# Reading the interface of a minibinder for proteasome assembly chaperone 4

Our target is proteasome assembly chaperone 4, a protein that helps build the proteasome core. The site is made of strands and loops, with exposed backbone, a hydrophobic patch and several arginines. Every structure and binding outcome we discuss is a computer prediction, not a measurement.

Here is the target: MEEKQRRERIQGGSPRHAPEGAATPGISLHDFSGRAGEQLAHFHVMRLRDSLFLWVGAEPALRSLAVAMCSPHDSIPVSTSLLGDASDTTSNSLAQRLAKKTKKQVFVSYNLPNTDSSFMLHIENRIKEEMKAFPEKF

And here is our 64-residue starting binder: MKRKKPEGLPIYEPSEEDYKRDPELADYPPEDVYVIKGKDENGRPKALYVTLYSITVYDEEEEN

Here is the predicted structure of the unmutated complex.
Amino acid sequence: MEEKQRRERIQGGSPRHAPEGAATPGISLHDFSGRAGEQLAHFHVMRLRDSLFLWVGAEPALRSLAVAMCSPHDSIPVSTSLLGDASDTTSNSLAQRLAKKTKKQVFVSYNLPNTDSSFMLHIENRIKEEMKAFPEKF
Amino acid sequence: MKRKKPEGLPIYEPSEEDYKRDPELADYPPEDVYVIKGKDENGRPKALYVTLYSITVYDEEEEN
């Protein structure tokens, strides 16, 4: 019975503020879109407690999920795949770059078929533009 | 009030079945818990239970 439903939990919150809640608003949802080449991409951001969740895609899908977080001992954030084919490291790489930029734990679910490096640069740049325009959403 | 499914990604408030599957969701206010649903590469349905402090991955069972 337990084997039918795989369950993985990654804690993303600060222990100092766990269920205190009064000074921290709840989950913030932010959505935007952008064109990368001919592909219209949809982006969904959830701001959690000291963490971010980012979904990128065109249609409803959960093809992969990765998490990354900064470590003071490493120059490159550590990442772990939570869902998807282990050989597909696109969500891991994007999560690492965003975690380094934000200094937060970042979950990424990347769901577009194109994983070419120049395409991924456009995706990352669009996210950075939105972070600049609406920093409170991240 | 409650957030609706955005275009492209189905984001839901937890149902009674979701609370039965993961009773810890009830430890949070309703506005601090969301369920995301989608299919993986093999067409298998998956769900993410998102709280302020965690993301949990579940395999969904098909209802039909």
């Amino acid at each position: 019975m337990e084997e039918k439903q795989r369950r993985e939990r990654i804690q993303g919150g600060s222990p100092r503020h766990a269920p205190e809640g009064a000074a921290t608003p709840g989950i913030s949802l932010h959505d935007f879109s952008g064109r990368a080449g001919e592909q219209l991409a949809h982006f969904h951001v959830m701001r959690l407690r000291d963490s971010l969740f980012l979904w990128v895609g065109a249609e409803p899908a959960l093809r992969s999920l990765a998490v990354a977080m900064c470590s003071p001992h490493d120059s490159i954030p550590v990442s772990t795949s939570l869902l998807g084919d282990a050989s597909d490291t696109t969500s891991n790489s994007l999560a690492q770059r965003l975690a380094k930029k934000t200094k937060k734990q970042v979950f990424v679910s990347y769901n577009l078929p194109n994983t070419d490096s120049s395409f991924m640069l456009h995706i990352e740049n669009r996210i950075k533009e939105e972070m600049k325009a609406f920093p409170e959403k991240f | 009030m409650k957030r609706k499914k955005p275009e492209g990604l189905p984001i839901y408030e937890p149902s009674e079945e979701d609370y039965k599957r993961d009773p810890e969701l009830a430890d949070y206010p309703p506005e601090d818990v969301y369920v995301i649903k989608g299919k993986d590469e093999n067409g298998r349905p998956k769900a993410l239970y998102v709280t302020l402090y965690s993301i949990t991955v579940y395999d969904e069972e098909e209802e039909n």

The binder's first two strands cover target M46, L48, F53 and L62. Its third strand pairs with the target's backbone at E8 and I10, and its N-terminal loop lies across target H44. We make one change at a time, always to the current lead, meaning the best design so far.

## The N-terminal loop and target H44

We begin with P to I at position 6, which is likely a wash for binding. This loop proline rests against target H44, and isoleucine does the same. Elsewhere, binder R21 gains a hydrogen bond to target Q5 and binder Y34 reaches target M46, while binder Y53 leaves target G13. The proline ring seems dispensable, but the starting design remains the lead.

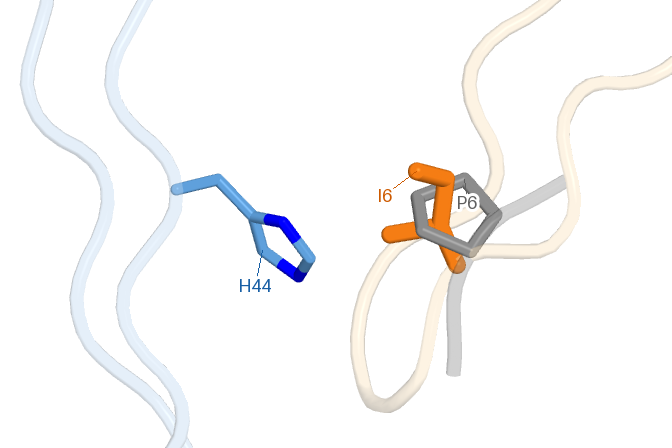
P to I at binder position 6 beside target H44, with the old side chain in gray, the new one in orange and the target in blue. Dashes in these pictures mark polar contacts in a single prediction; the text goes by what most predictions agree on, which may be fewer bonds.

Next door, E to G at position 7 makes for an unchanged binder, by prediction. The glutamate's hydrogen bond to the backbone of target H44 or through its own is a backbone-mediated one, and glycine loses it, only grazing target H42 and H44. Binder P6 also leaves H44, but binder K5 settles against target D31 and H44, and binder Y34 meets target M46. Perhaps this loop simply trades one contact for another.

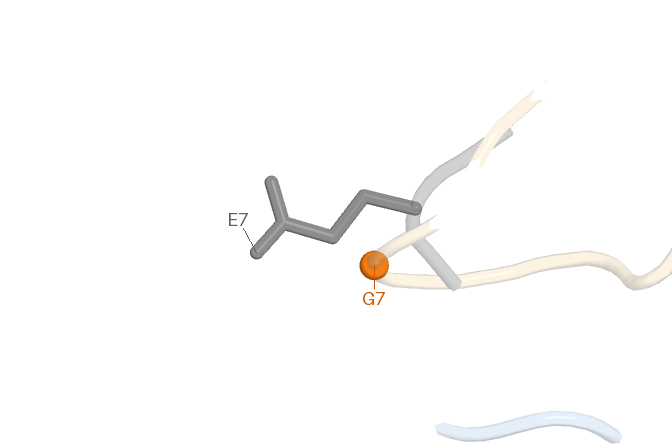
E to G at binder position 7, with no target residue near enough to show.

## Around the target's arginines

For D to P at position 22, the predicted effect on binding is unfavorable. This loop aspartate forms a salt bridge with target R9, whereas proline makes no lasting contact. Binder E24 loses its own bridge to R9, and binder Y53 loses both its backbone hydrogen bond to target G12 and its contact with G13. Proline removes a charge and restricts the backbone, and either could account for these wider losses. We keep the aspartate.

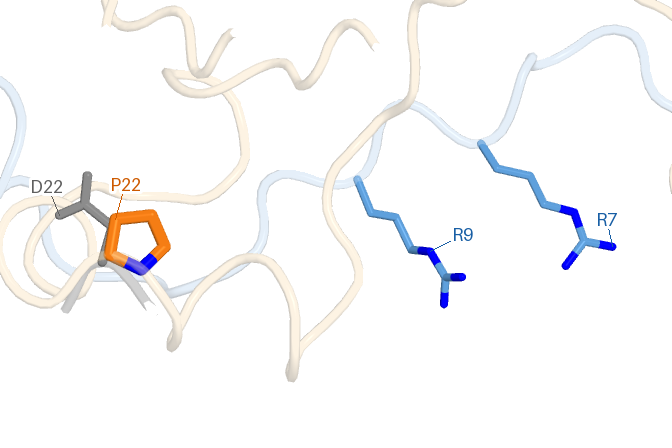
D to P at binder position 22, with target R7 and R9.

Our calculations indicate that Y to D at position 53 favors complex formation. The tyrosine, in the loop before the third strand, lies against target G13 and R49. Aspartate gives up that packing, keeps the backbone hydrogen bond to target G12, and forms a salt bridge with R49. Binder Y34 also picks up target M46, though that happened in neutral variants too. The likelier explanation is that a carboxylate suits the arginine better than an aromatic ring does. This variant becomes the current lead.

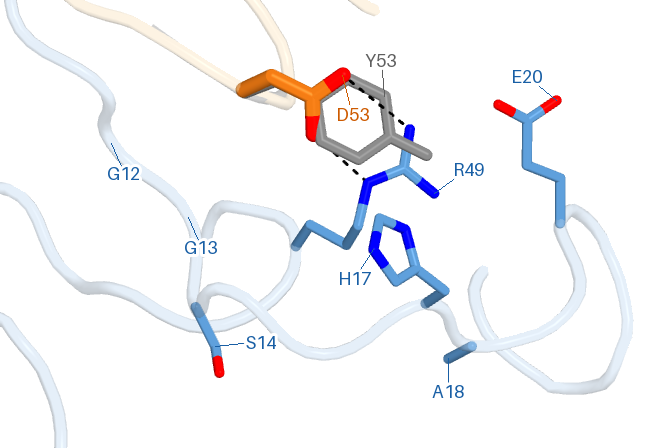
Y to D at binder position 53, with target residues including G12, G13 and R49.

## Back to the N-terminal loop

Given P to I at position 6, now alongside D53, the variant is expected to equal the current lead. Here proline only brushes target H44, and isoleucine finds no stable contact. There seems to be little to lose, and the proline stays.

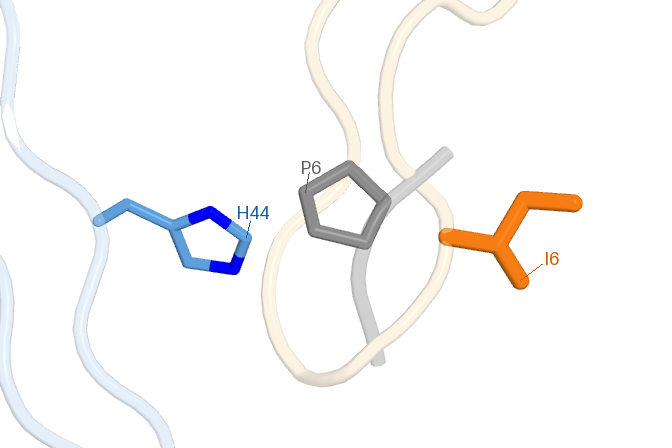
P to I at binder position 6, near target H44.

E to L at position 7 is likely to make no real difference to binding. In the current lead, the glutamate lies against target H42 and makes a backbone hydrogen bond with H44. Leucine keeps only the H42 contact, and a salt bridge that binder D22 now makes with target R7 also disappears. With glycine and leucine both tolerated, position 7 looks undemanding.

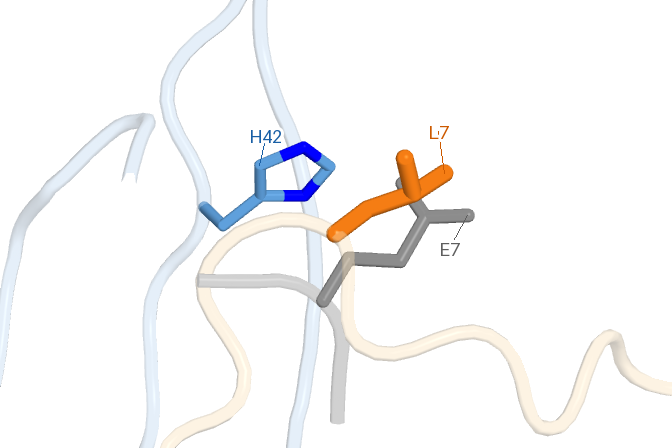
E to L at binder position 7, beside target H42.

## Along the target's N-terminal strand

V to I at position 57 yields a binder predicted to be about as good as the current lead. Both residues hold the third strand's backbone hydrogen bond to target E8, and both are beta-branched, which suits a strand. The longer isoleucine also reaches target L65, L82 and L83. So there is room for another carbon, but filling it earns nothing clear, and we keep valine.

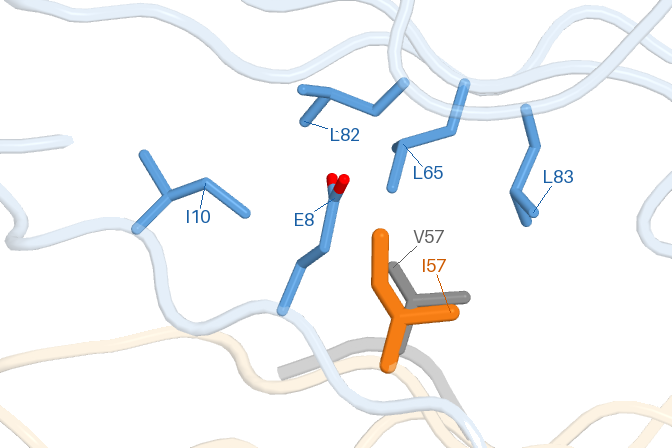
V to I at binder position 57, with target E8, I10, L65, L82 and L83.

The computed effect of R to K at position 21 is essentially nil. This arginine in the first helix just grazes target Q5, and lysine sits against it more fully. Both are long and positively charged, so the swap probably alters little. Arginine stays.

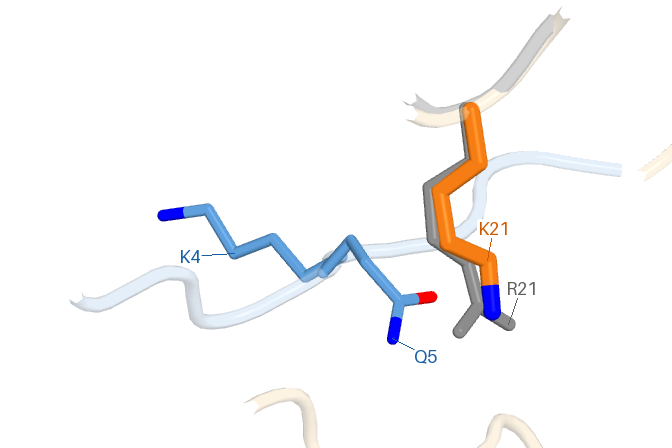
R to K at binder position 21, with target K4 and Q5.

## On either side of the first strand

By our calculations, D to N at position 32 is neutral toward complex formation. This loop aspartate hydrogen-bonds to the backbone of target I27, and so does asparagine. That suggests the negative charge is unnecessary here. The lead is unchanged.

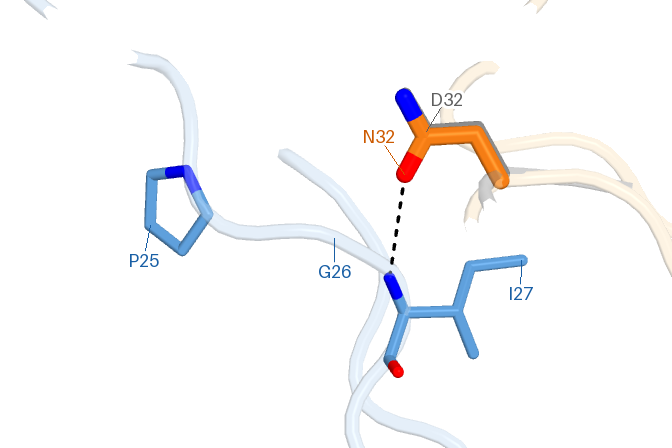
D to N at binder position 32, with target P25, G26 and I27.

With K to M at position 39, we expect binding to match the current lead. This first-strand residue meets target L62 through a hydrogen bond between the two backbones, which methionine makes just as lysine does. The bridge from binder D22 to target R7 drops out again, without apparent cost. We stay with lysine.

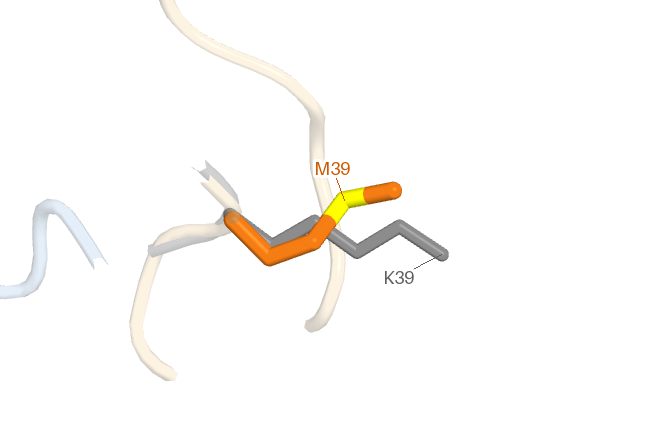
K to M at binder position 39, with no target residue close enough to appear.

E to G at position 31 is probably another wash. The loop glutamate makes only glancing contact with target I27, while glycine forms a backbone hydrogen bond with it. However, binder D32 loses its own bond to I27, and binder Y34 leaves target M46. The gain and the losses may cancel, and we do not keep the change.

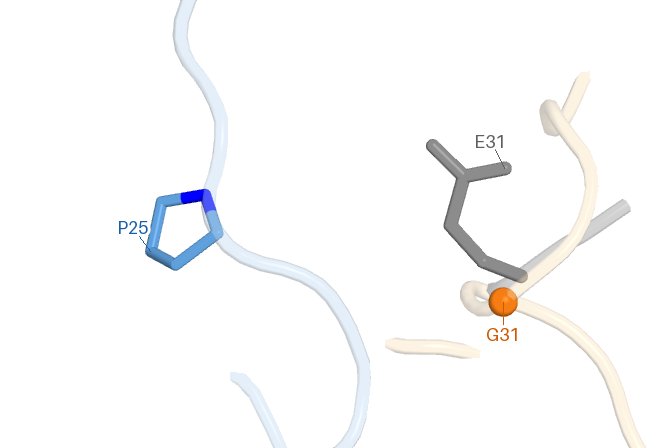
E to G at binder position 31, near target P25.

## The ends of the binder chain

M to S at position 1 makes for a better binder in the prediction. Neither methionine nor the small, polar serine has a lasting contact with the target. The one new interaction is far along the chain, a salt bridge from binder E41 to target R63. It might contribute, but the contacts do not really explain how this change helps. The variant becomes the current lead, carrying S1 and D53.

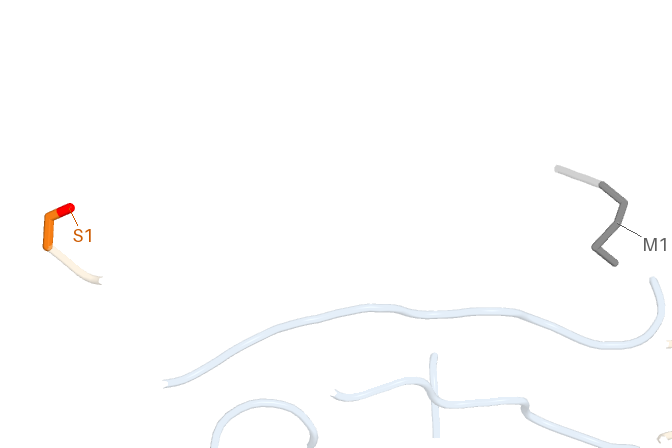
M to S at binder position 1, with the old binder overlaid on the new pose and no target residue in range.

On this background, P to I at position 6 has no appreciable predicted effect on binding. Proline now has no persistent partner, and isoleucine lies against target D31 and H44. The contacts at this position vary between backgrounds while the outcome holds still, so they probably carry little weight. Proline remains.

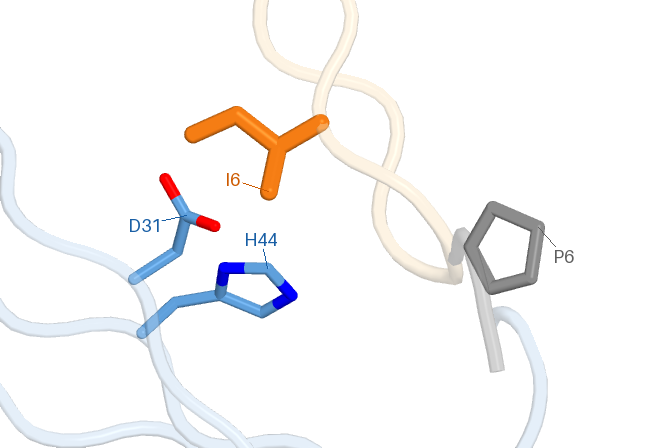
P to I at binder position 6, with target D31 and H44 and the old binder overlaid on the new pose.

At the other end, the calculations find N to R at position 64 neutral. Neither residue engages the target consistently, so the added positive charge appears to have no partner. We leave the asparagine.

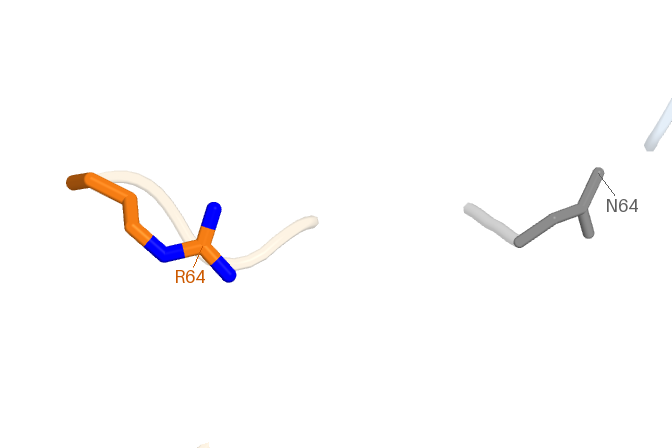
N to R at binder position 64, with the old binder overlaid on the new pose and no target residue nearby.

## The loops and edges around the hydrophobic patch

Given L to A at position 52, the variant is expected to stay level with the current lead. This loop leucine touches target G26, I27, L48 and R49. Alanine sheds all that packing but keeps the backbone hydrogen bond to R49. Meanwhile, binder D32 meets target G26 and binder S54 hydrogen-bonds to target R9, which may compensate. Notice that binder E41 also loses its bridge to target R63, a reason not to lean on that bridge to explain the serine result. We retain leucine.

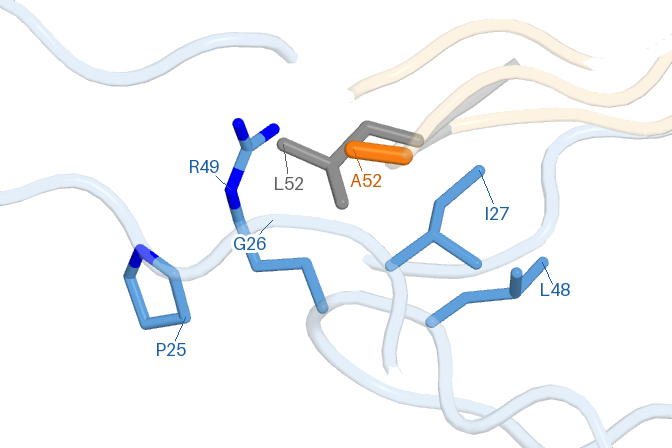
L to A at binder position 52, with target P25, G26, I27, L48 and R49.

D to S at position 40 likely leaves binding where it is. Both residues, in the first strand, only skim target L62 and R63. The aspartate makes no salt bridge with that arginine, which may be why its charge is not missed. The lead stands.

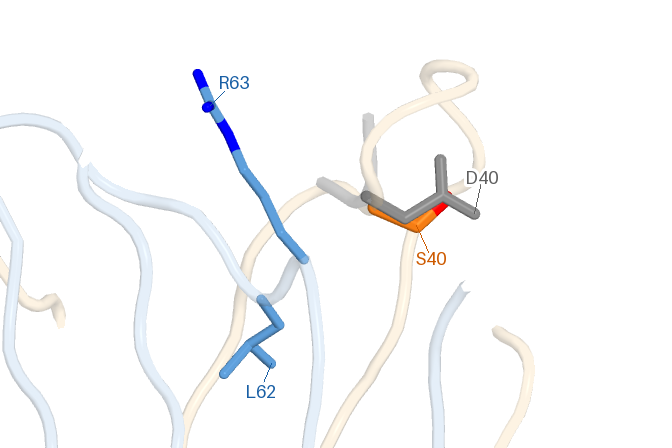
D to S at binder position 40, with target L62 and R63.

E to R at position 31 gives a binder predicted to be on a par with the current lead. Either side chain only brushes target I27, and elsewhere binder T56 gains a hydrogen bond to target R9. Since both charge reversal and glycine are tolerated, this side chain seems peripheral. We keep glutamate.

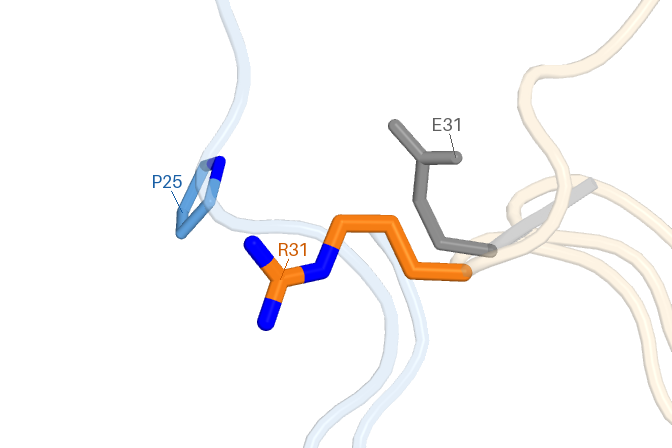
E to R at binder position 31, near target P25.

## What this target wants from a binder

The best design overall carries two changes, Y to D at position 53 and M to S at position 1. It is predicted to bind better than the starting design, with a confidently modelled interface.

Its sequence is: SKRKKPEGLPIYEPSEEDYKRDPELADYPPEDVYVIKGKDENGRPKALYVTLDSITVYDEEEEN

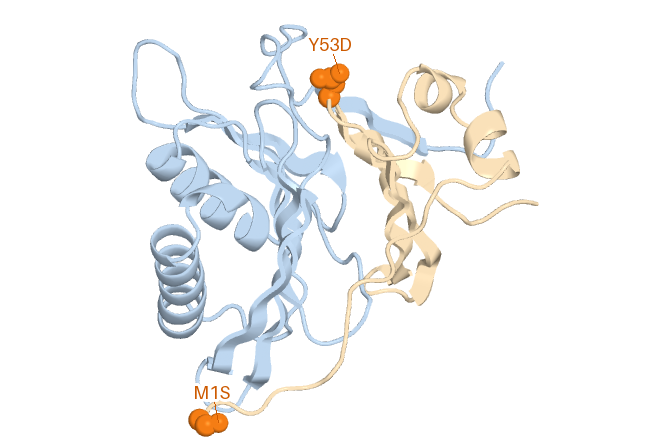
The final complex, with the target in pale blue, the binder in pale orange and the side chains that differ from the start as orange spheres.

The predictions favor acidic side chains that actually reach the target's arginines. The clearest case is binder D53 with target R49, and binder E24 pairs with target R9. They also favor serine over methionine at position 1, for reasons that remain unclear.

The modelled core is hydrophobic. Binder Y34, I36, L48, V50 and I55 together cover target I27, L29, M46, L48, F53, L62, L65 and F107, while binder L9 lies on target H44 and W55. None of these positions is varied here, so the case for keeping them nonpolar rests on structure alone. Backbone hydrogen bonds from binder positions 39, 52, 53, 55, 57 and 59 hold the edges, which argues for side chains that preserve the strand and loop shapes.

Binder positions 6, 7, 21, 31, 32, 39, 40, 52, 57 and 64 tolerate the substitutions we try, and extra packing at 6 or 57 brings no predicted gain. The change the predictions warn against is proline at position 22, which comes with the loss of both salt bridges to target R9 and the backbone bond to target G12.